Client: An isoleucine on a strand, flanked by other nonpolar residues, stands out at this site. The target is a putative zinc ribbon domain-containing protein from unclassified candidate division Zixibacteria, possibly just one domain of it.

Target sequence: MPTSICKACARLMKEKEDFPRGNFDSDYCASCVDHKGNLKPRDIIRVNMIRYRVNNTGVSEEEAAEIVDNLMRSLPAWNKPKTPTT

Starting nanobody: QVQLVETGGGLVQAGGSLRLSCVASGGLSSNLFVGWFRQAPGKERDFVAGILIAFGMTYYQDSVKGRFTISRDNAKNTVYLQMNSLKPEDTAVYYCKAMNLSGSRRSGDGNVWGRGTLVTVSS

Co-folded model of the target and the binder:
């Protein structure tokens, strides 16, 4: 089984169910794409990441939001290279 | 491009410990994900543990949680895998892999593997 990191939420993708529609070449996990395979809006993914951290670590929503915002800035889905100035 | 060298493999009795090192010549740049994978005879290469270099965020396969710890030392360009409470089923060649998160390339393309280090756990 291939192993990857979701470029939108940093979730580990190691099981078939982690890949959308079984596409092992996907840059994103199944939780980050809609039923058509399109990447969900950033705000939706952000809210889900915050909820997950609150539920699983017990940190405050405010602390979780700070962690999530910092993480998302470093991820390729949201930290795209600037368009070249040509 | 980064080049990876694993060290620290060897023979150890069940219940014992080993620490693997993965040295990244060319540097541990902040856009890397570094992972340890293992391959037992006749099996595919399986994920063990990983770390996002920029964030220090760690990942573990369920079968090694609580026994293995991945860490990094950015000054030494090194990622470590501390393996405790080793079992015979942990016997494998352990590989270090670096994945550059700045591109959309995945397995096999733009990724770098080390040569591997053998870990043998005797019962």
């Amino acid at each position: 089984m291939p192993t990857s990191i979701c470029k939108a939420c940093a979730r580990l993708m190691k099981e078939k169910e982690d890949f959308p529609r079984g596409n092992f070449d996907s840059d994103y996990c199944a939780s980050c794409v809609d039923h058509k395979g399109n990447l969900k809006p950033r705000d939706i993914i952000r809210v889900n990441m915050i909820r997950y951290r609150v539920n699983n670590t017990g940190v405050s929503e405010e602390e979780a939001a700070e962690i999530v915002d910092n993480l998302m800035r470093s991820l390729p889905a949201w930290n795209k290279p600037k368009t070249p100035t040509t | 491009q980064v080049q990876l060298v694993e060290t620290g493999g060897g023979l150890v009795q069940a219940g014992g410990s080993l620490r693997l090192s993965c040295v990244a010549s060319g540097g541990l740049s902040s856009n890397l994900f570094v992972g340890w994978f293992r391959q037992a005879p006749g099996k595919e290469r399986d994920f063990v543990a990983g770390i996002l270099i920029a964030f220090g965020m760690t990942y573990y396969q369920d079968s090694v949680k609580g026994r293995f710890t991945i860490s990094r030392d950015n000054a030494k360009n090194t990622v470590y895998l501390q393996m405790n409470s080793l079992k015979p089923e942990d016997t494998a060649v352990y590989y270090c892999k670096a994945m550059n998160l700045s591109g959309s390339r995945r397995s096999g393309d733009g990724n770098v593997w080390g040569r591997g280090t053998l870990v043998t756990v005797s019962s």

Consultant: That is target Ile5, which lies against binder Phe33 and Tyr59. Numbering runs sequentially along each chain, without an antibody scheme. All structures and binding effects here are computed estimates, untested by experiment.

Client: Taking the starting nanobody as the template, what does L101P do?

Consultant: The variant is a poorer predicted binder. Leu101, in CDR3, only grazes target Pro76, yet with proline no reliable pose emerges. Proline restricts the backbone and removes its amide hydrogen, which may distort the loop.

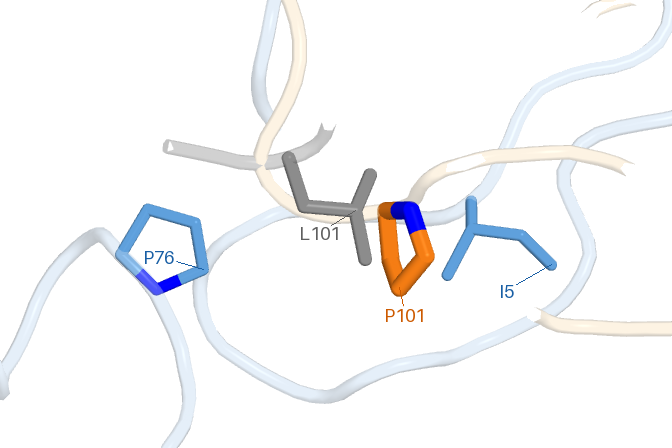
L101P near target Ile5 and Pro76, with the old side chain gray, the new one orange and target residues blue. Each close-up shows one of several predicted models, with close polar atoms joined by dashes; the description keeps to bonds found in a majority of the models.

Client: And M99I, also in CDR3?

Consultant: Predicted binding is essentially unchanged, so the template stays. Both nonpolar side chains just brush target Thr3 and Ser4.

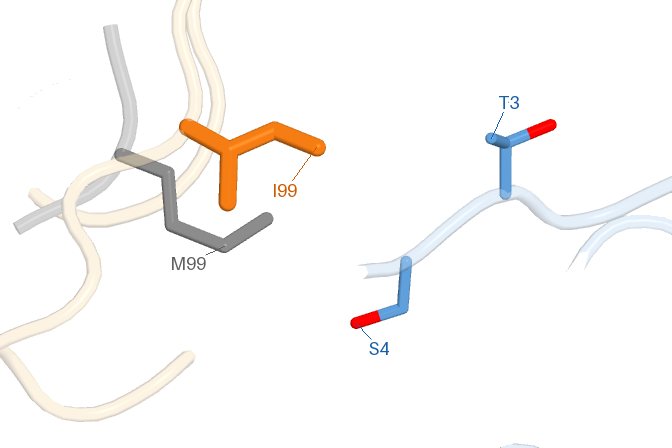
M99I beside target Thr3 and Ser4.

Client: What about F33L+F55Y?

Consultant: That pair makes a poorer predicted binder. Phe33 in CDR1 rests on target Ile5, and Phe55 in CDR2 on the target's helical Asn70 and Leu71. The variant has no dependable pose; either shrinking the first side chain or adding a hydroxyl to the second could be responsible.

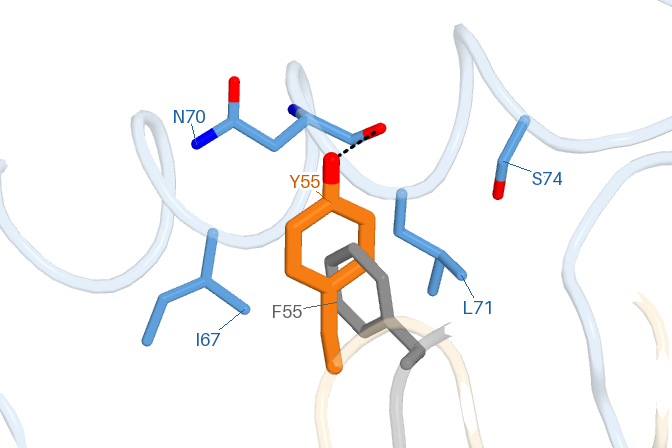
F55Y with target Ile67, Asn70, Leu71 and Ser74.

Client: How does S104Y fare?

Consultant: It is a comparable predicted binder and is not adopted. This CDR3 position trades a faint contact with target Lys7 for one with Pro76. Binder Met99 settles against target Ser4, but binder Gly103 loses its backbone hydrogen bond to target Lys7, so the changes may cancel.

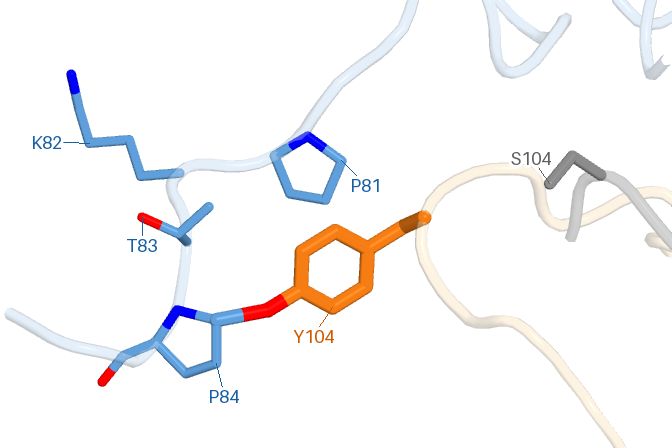
S104Y near target Pro81, Lys82, Thr83 and Pro84, with the old binder laid onto the new pose.

Client: Suppose CDR3 takes M99I+S102R+N111S.

Consultant: This is a better predicted binder and becomes the template. Ser102 had no stable contact, whereas the longer arginine just reaches target Asn79. Ile99 still brushes target Thr3 and Ser4, and position 111 stays uninvolved. Arg102 is a plausible contributor, but its effect is not isolated.

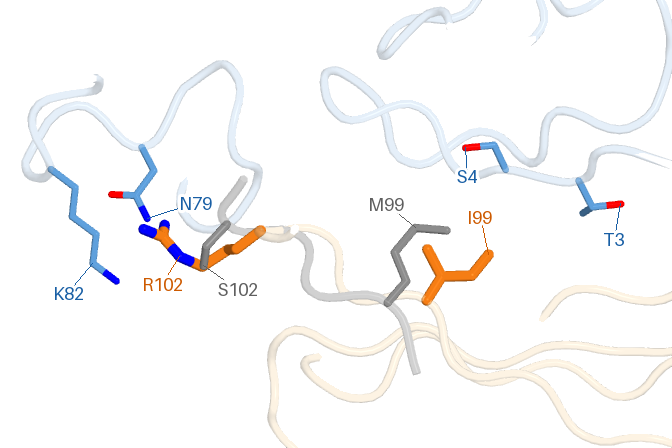
S102R and M99I with target Thr3, Ser4, Asn79 and Lys82.

Client: What comes of L52D+F55H+L101F?

Consultant: A much poorer predicted binder, without a credible pose. In the template, CDR2's Leu52 skims target Ala10 and Leu71, binder Phe55 covers target Asn70, Leu71 and Ser74, and binder Leu101 meets target Ile5 and Pro76. Charge and polarity may suit this largely nonpolar surface badly, or the new phenylalanine may crowd it.

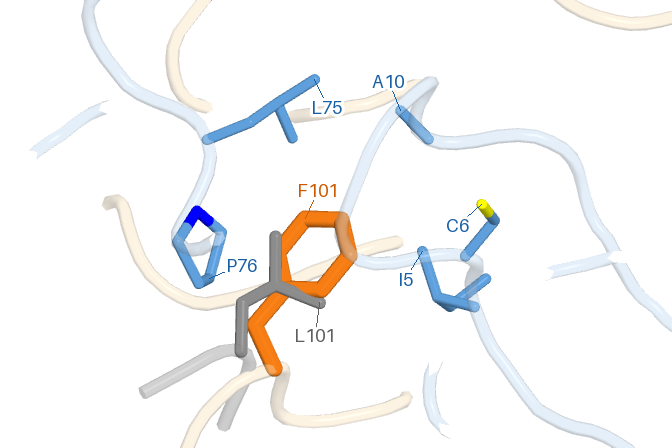
L101F among target Ile5, Cys6, Ala10, Leu75 and Pro76.

Client: And Y59K+K97S?

Consultant: The variant is a far poorer predicted binder. Tyr59 in CDR2 lies on target Leu12 and hydrogen-bonds to the backbone of Ala10, while CDR3's Lys97 hardly reaches target Thr3. No convincing pose remains. I suspect the lost tyrosine, whose flat ring and hydroxyl lysine cannot mimic, though both replacements could matter.

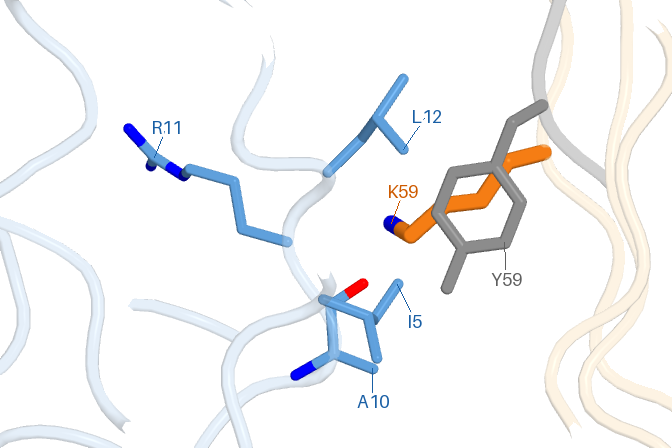
Y59K beside target Ile5, Ala10, Arg11 and Leu12.

Client: What happens with L52I+R102P?

Consultant: Together they yield a much poorer predicted binder. Binder Leu52 and Arg102 touch the target only lightly, at Ala10 and Leu71 and at Asn79 respectively, yet the pose becomes uncertain. Branching near the backbone or proline's rigidity might alter loop shape.

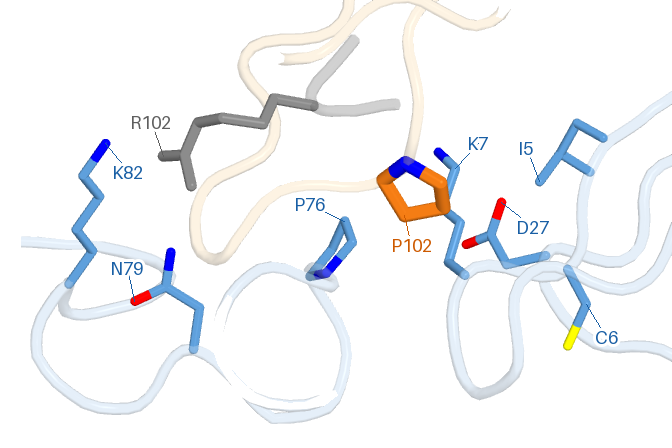
R102P near target Lys7, Pro76 and Asn79, with the variant laid onto the earlier design's pose.

Client: How about G103I?

Consultant: It gives a better predicted binder, the new template. The backbone hydrogen bond from this CDR3 position to target Lys7 persists. Binder Ser104 gains a hydrogen bond to target Asp27, binder Arg105 meets target Ser4, and binder Tyr59 regains target Ile5 as binder Leu101 leaves it. Replacing flexible glycine may steady the loop in a useful shape.

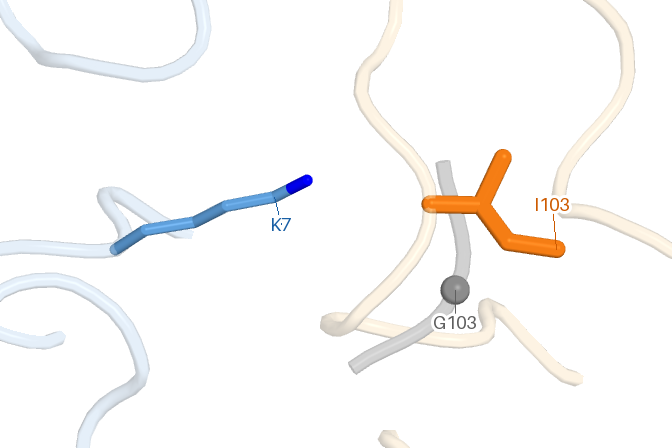
G103I beside target Lys7.

Client: What does R102P do alone?

Consultant: The result is a far poorer predicted binder, with no trustworthy pose. Binder Arg102 now lies along target Pro76 and hydrogen-bonds to the backbone of Asn79. Proline cannot donate that bond. Since the original serine supported a pose without such contacts, backbone strain probably contributes too.

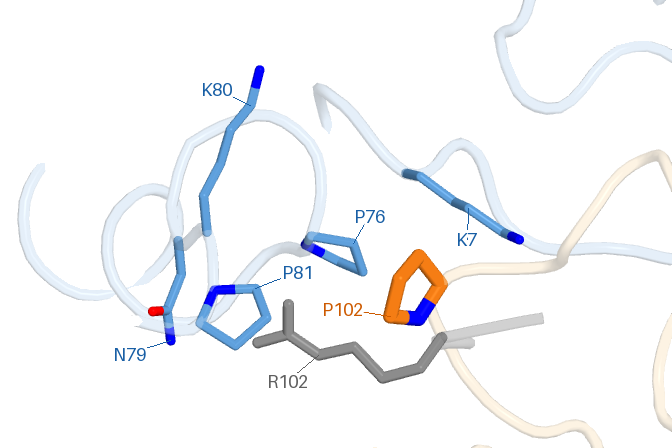
R102P near target Pro76, Asn79 and Pro81, with the variant laid onto the earlier design's pose.

Client: And F55V+R105I?

Consultant: This variant is a better predicted binder and takes over as the template. Binder Val55 only skims the target helix that phenylalanine pressed against. In CDR3, Ile105 gives up arginine's hydrogen bonds to target Ser4 and the Phe24 backbone, but still rests on Asp25 and keeps its backbone bond to Asp27. These contacts do not explain the gain, and neither replacement can be singled out.

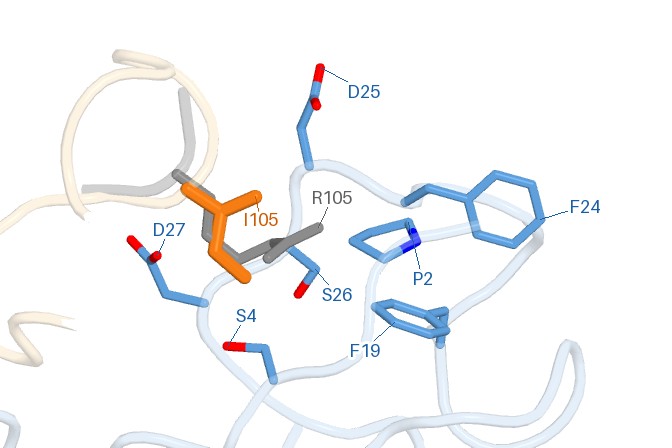
R105I with target Ser4, Phe24, Asp25 and Asp27.

Client: Where does V55F+R102L+S104Y land?

Consultant: It is a much poorer predicted binder, lacking a reliable pose. Binder Val55 and Ser104 had only light contacts, and phenylalanine and tyrosine were tolerated there earlier. Suspicion therefore falls on Leu102, whose side chain cannot hydrogen-bond to target Asn79, although the combination may matter.

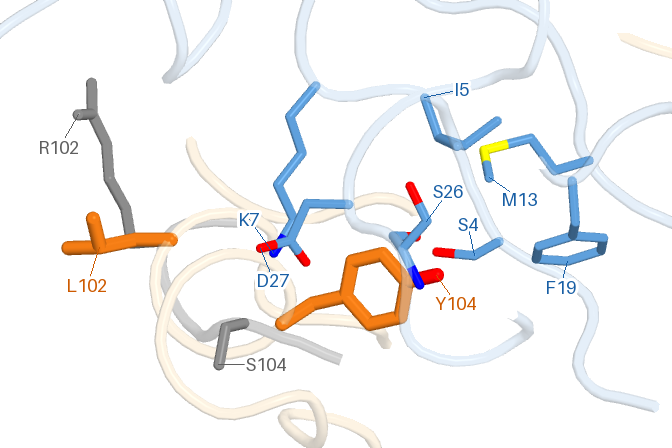
R102L and S104Y near target Ile5, Lys7 and Asp27, with the variant laid onto the earlier design's pose.

Client: What about S29K+R106S+G110A?

Consultant: Neither a better nor a poorer predicted binder, so the template stands. Binder positions 29, in CDR1, and 110, in CDR3, make no lasting contact before or after. Serine at CDR3 position 106 sits against target Asp25, as arginine did.

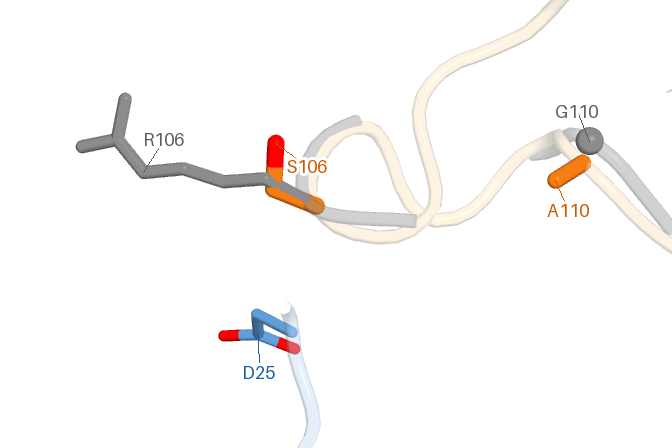
R106S and G110A with target Asp25.

Client: How does L52Y+R102S+I105L compare?

Consultant: It is a far poorer predicted binder. Binder Tyr52 goes beyond leucine's light touches, pressing on target Ile5, Leu71 and Leu75 and hydrogen-bonding to Ser74, while binder Leu105 keeps isoleucine's contacts. However, the pose shifts, binder Ser102 loses arginine's hold on target Pro76 and Asn79, and binder Leu101 also leaves Pro76. The new contacts apparently cannot make up for losing that loop.

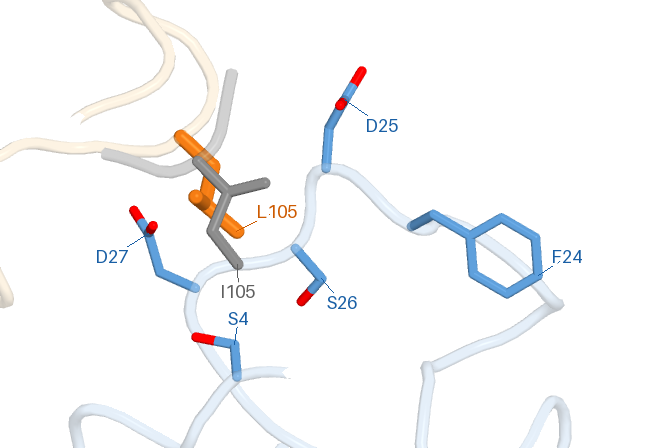
I105L with target Ser4, Phe24, Asp25, Ser26 and Asp27.

Client: And F33N+I105F?

Consultant: A much poorer predicted binder results, with no settled pose. Polar asparagine is an unlikely substitute for the binder ring against target Ile5, and phenylalanine may fit badly where binder Ile105 meets target Asp25 and Asp27. Their effects cannot be separated.

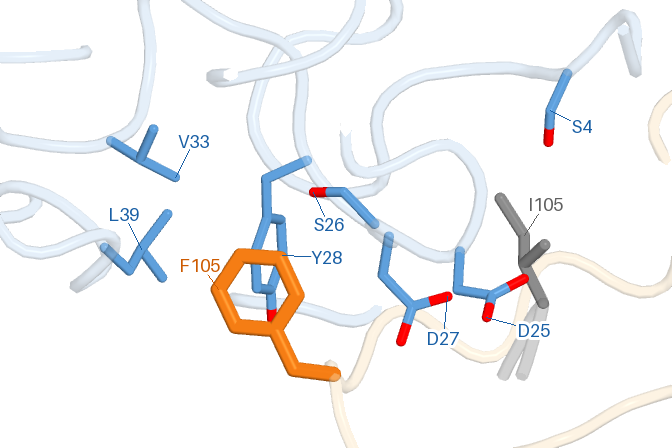
I105F near target Asp25, Ser26 and Asp27, with the variant laid onto the earlier design's pose.

Client: What does R106S do by itself?

Consultant: It leaves an equivalent predicted binder and is not carried forward. Contact with target Asp25 becomes fainter, suggesting that binder Arg106 contributes little despite the opposite charges.

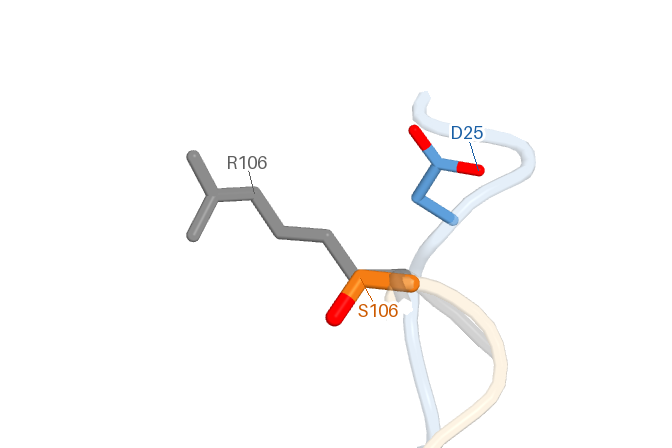
R106S beside target Asp25.

Client: What follows from F33I+L101P+R102Q?

Consultant: The variant is a far poorer predicted binder, and its pose is unreliable. It removes the binder ring on target Ile5 and shortens the side chain reaching target Asn79. Proline also replaces binder Leu101, which now has a backbone hydrogen bond to target Lys7 and lies on Pro76. L101P was harmful alone earlier, but all three may contribute.

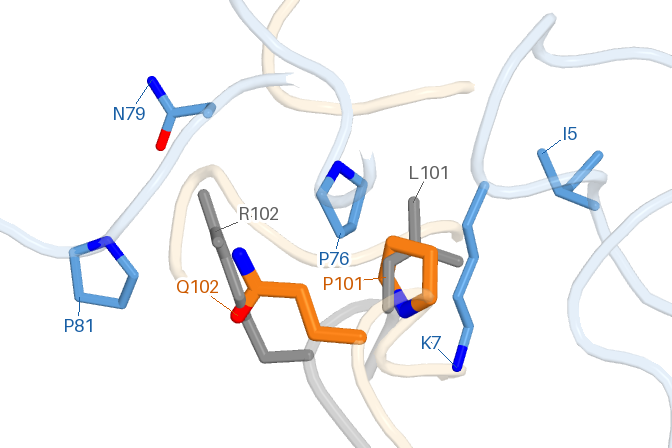
R102Q and L101P near target Lys7, Pro76 and Asn79, with the variant laid onto the earlier design's pose.

Client: And V55I+Y59N?

Consultant: That is a poorer predicted binder. Binder Ile55 sits more firmly on target Leu71, but binder Asn59 merely grazes target Ala10, losing tyrosine's hydrogen bond and its contacts with Ile5 and Leu12. CDR3 gains contacts with target Thr3, Ser4 and Ile5, while binder Leu101 loses its bond to target Lys7. The missing tyrosine seems the likeliest cause.

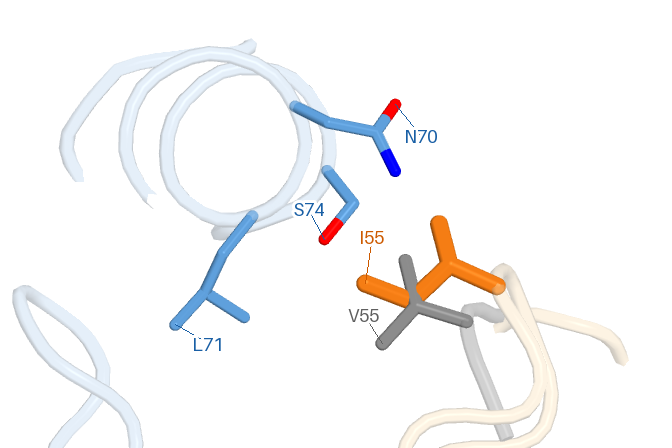
V55I with target Asn70, Leu71 and Ser74.

Client: Which design is best overall?

Consultant: The template carrying F55V+M99I+S102R+G103I+R105I+N111S. It is a far better predicted binder than the start, with a confidently modeled interface.

Its sequence: QVQLVETGGGLVQAGGSLRLSCVASGGLSSNLFVGWFRQAPGKERDFVAGILIAVGMTYYQDSVKGRFTISRDNAKNTVYLQMNSLKPEDTAVYYCKAINLRISIRSGDGSVWGRGTLVTVSS

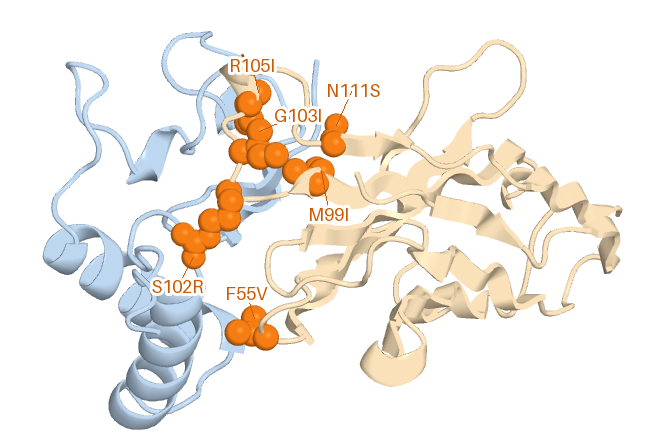
The whole final complex, with the target pale blue, the binder pale orange and side chains that differ from the start as orange spheres.

Client: So what does this target want?

Consultant: The predictions favor nonpolar cover for its strands and helix: binder Phe33 and Tyr59 on target Ile5, Tyr59 and framework Phe47 on target Leu12, framework Phe37 on target Thr3, and binder Met57 on target Leu71. Tyr59 also supplies a hydroxyl for the target's Ala10 backbone.

For the target's loops, they favor CDR3 backbone hydrogen bonds, from Leu101 and Ile103 to target Lys7 and from Ile105 to target Asp27. Binder position 102 suits a long donor, arginine, which joins Leu101 on target Pro76 and reaches the Asn79 backbone. Binder positions 55 and 106 accept smaller side chains.

They disfavor proline at binder positions 101 and 102. Less certainly, because those replacements came in combinations, they argue against changing Leu52 or removing the aromatic rings at 33 and 59.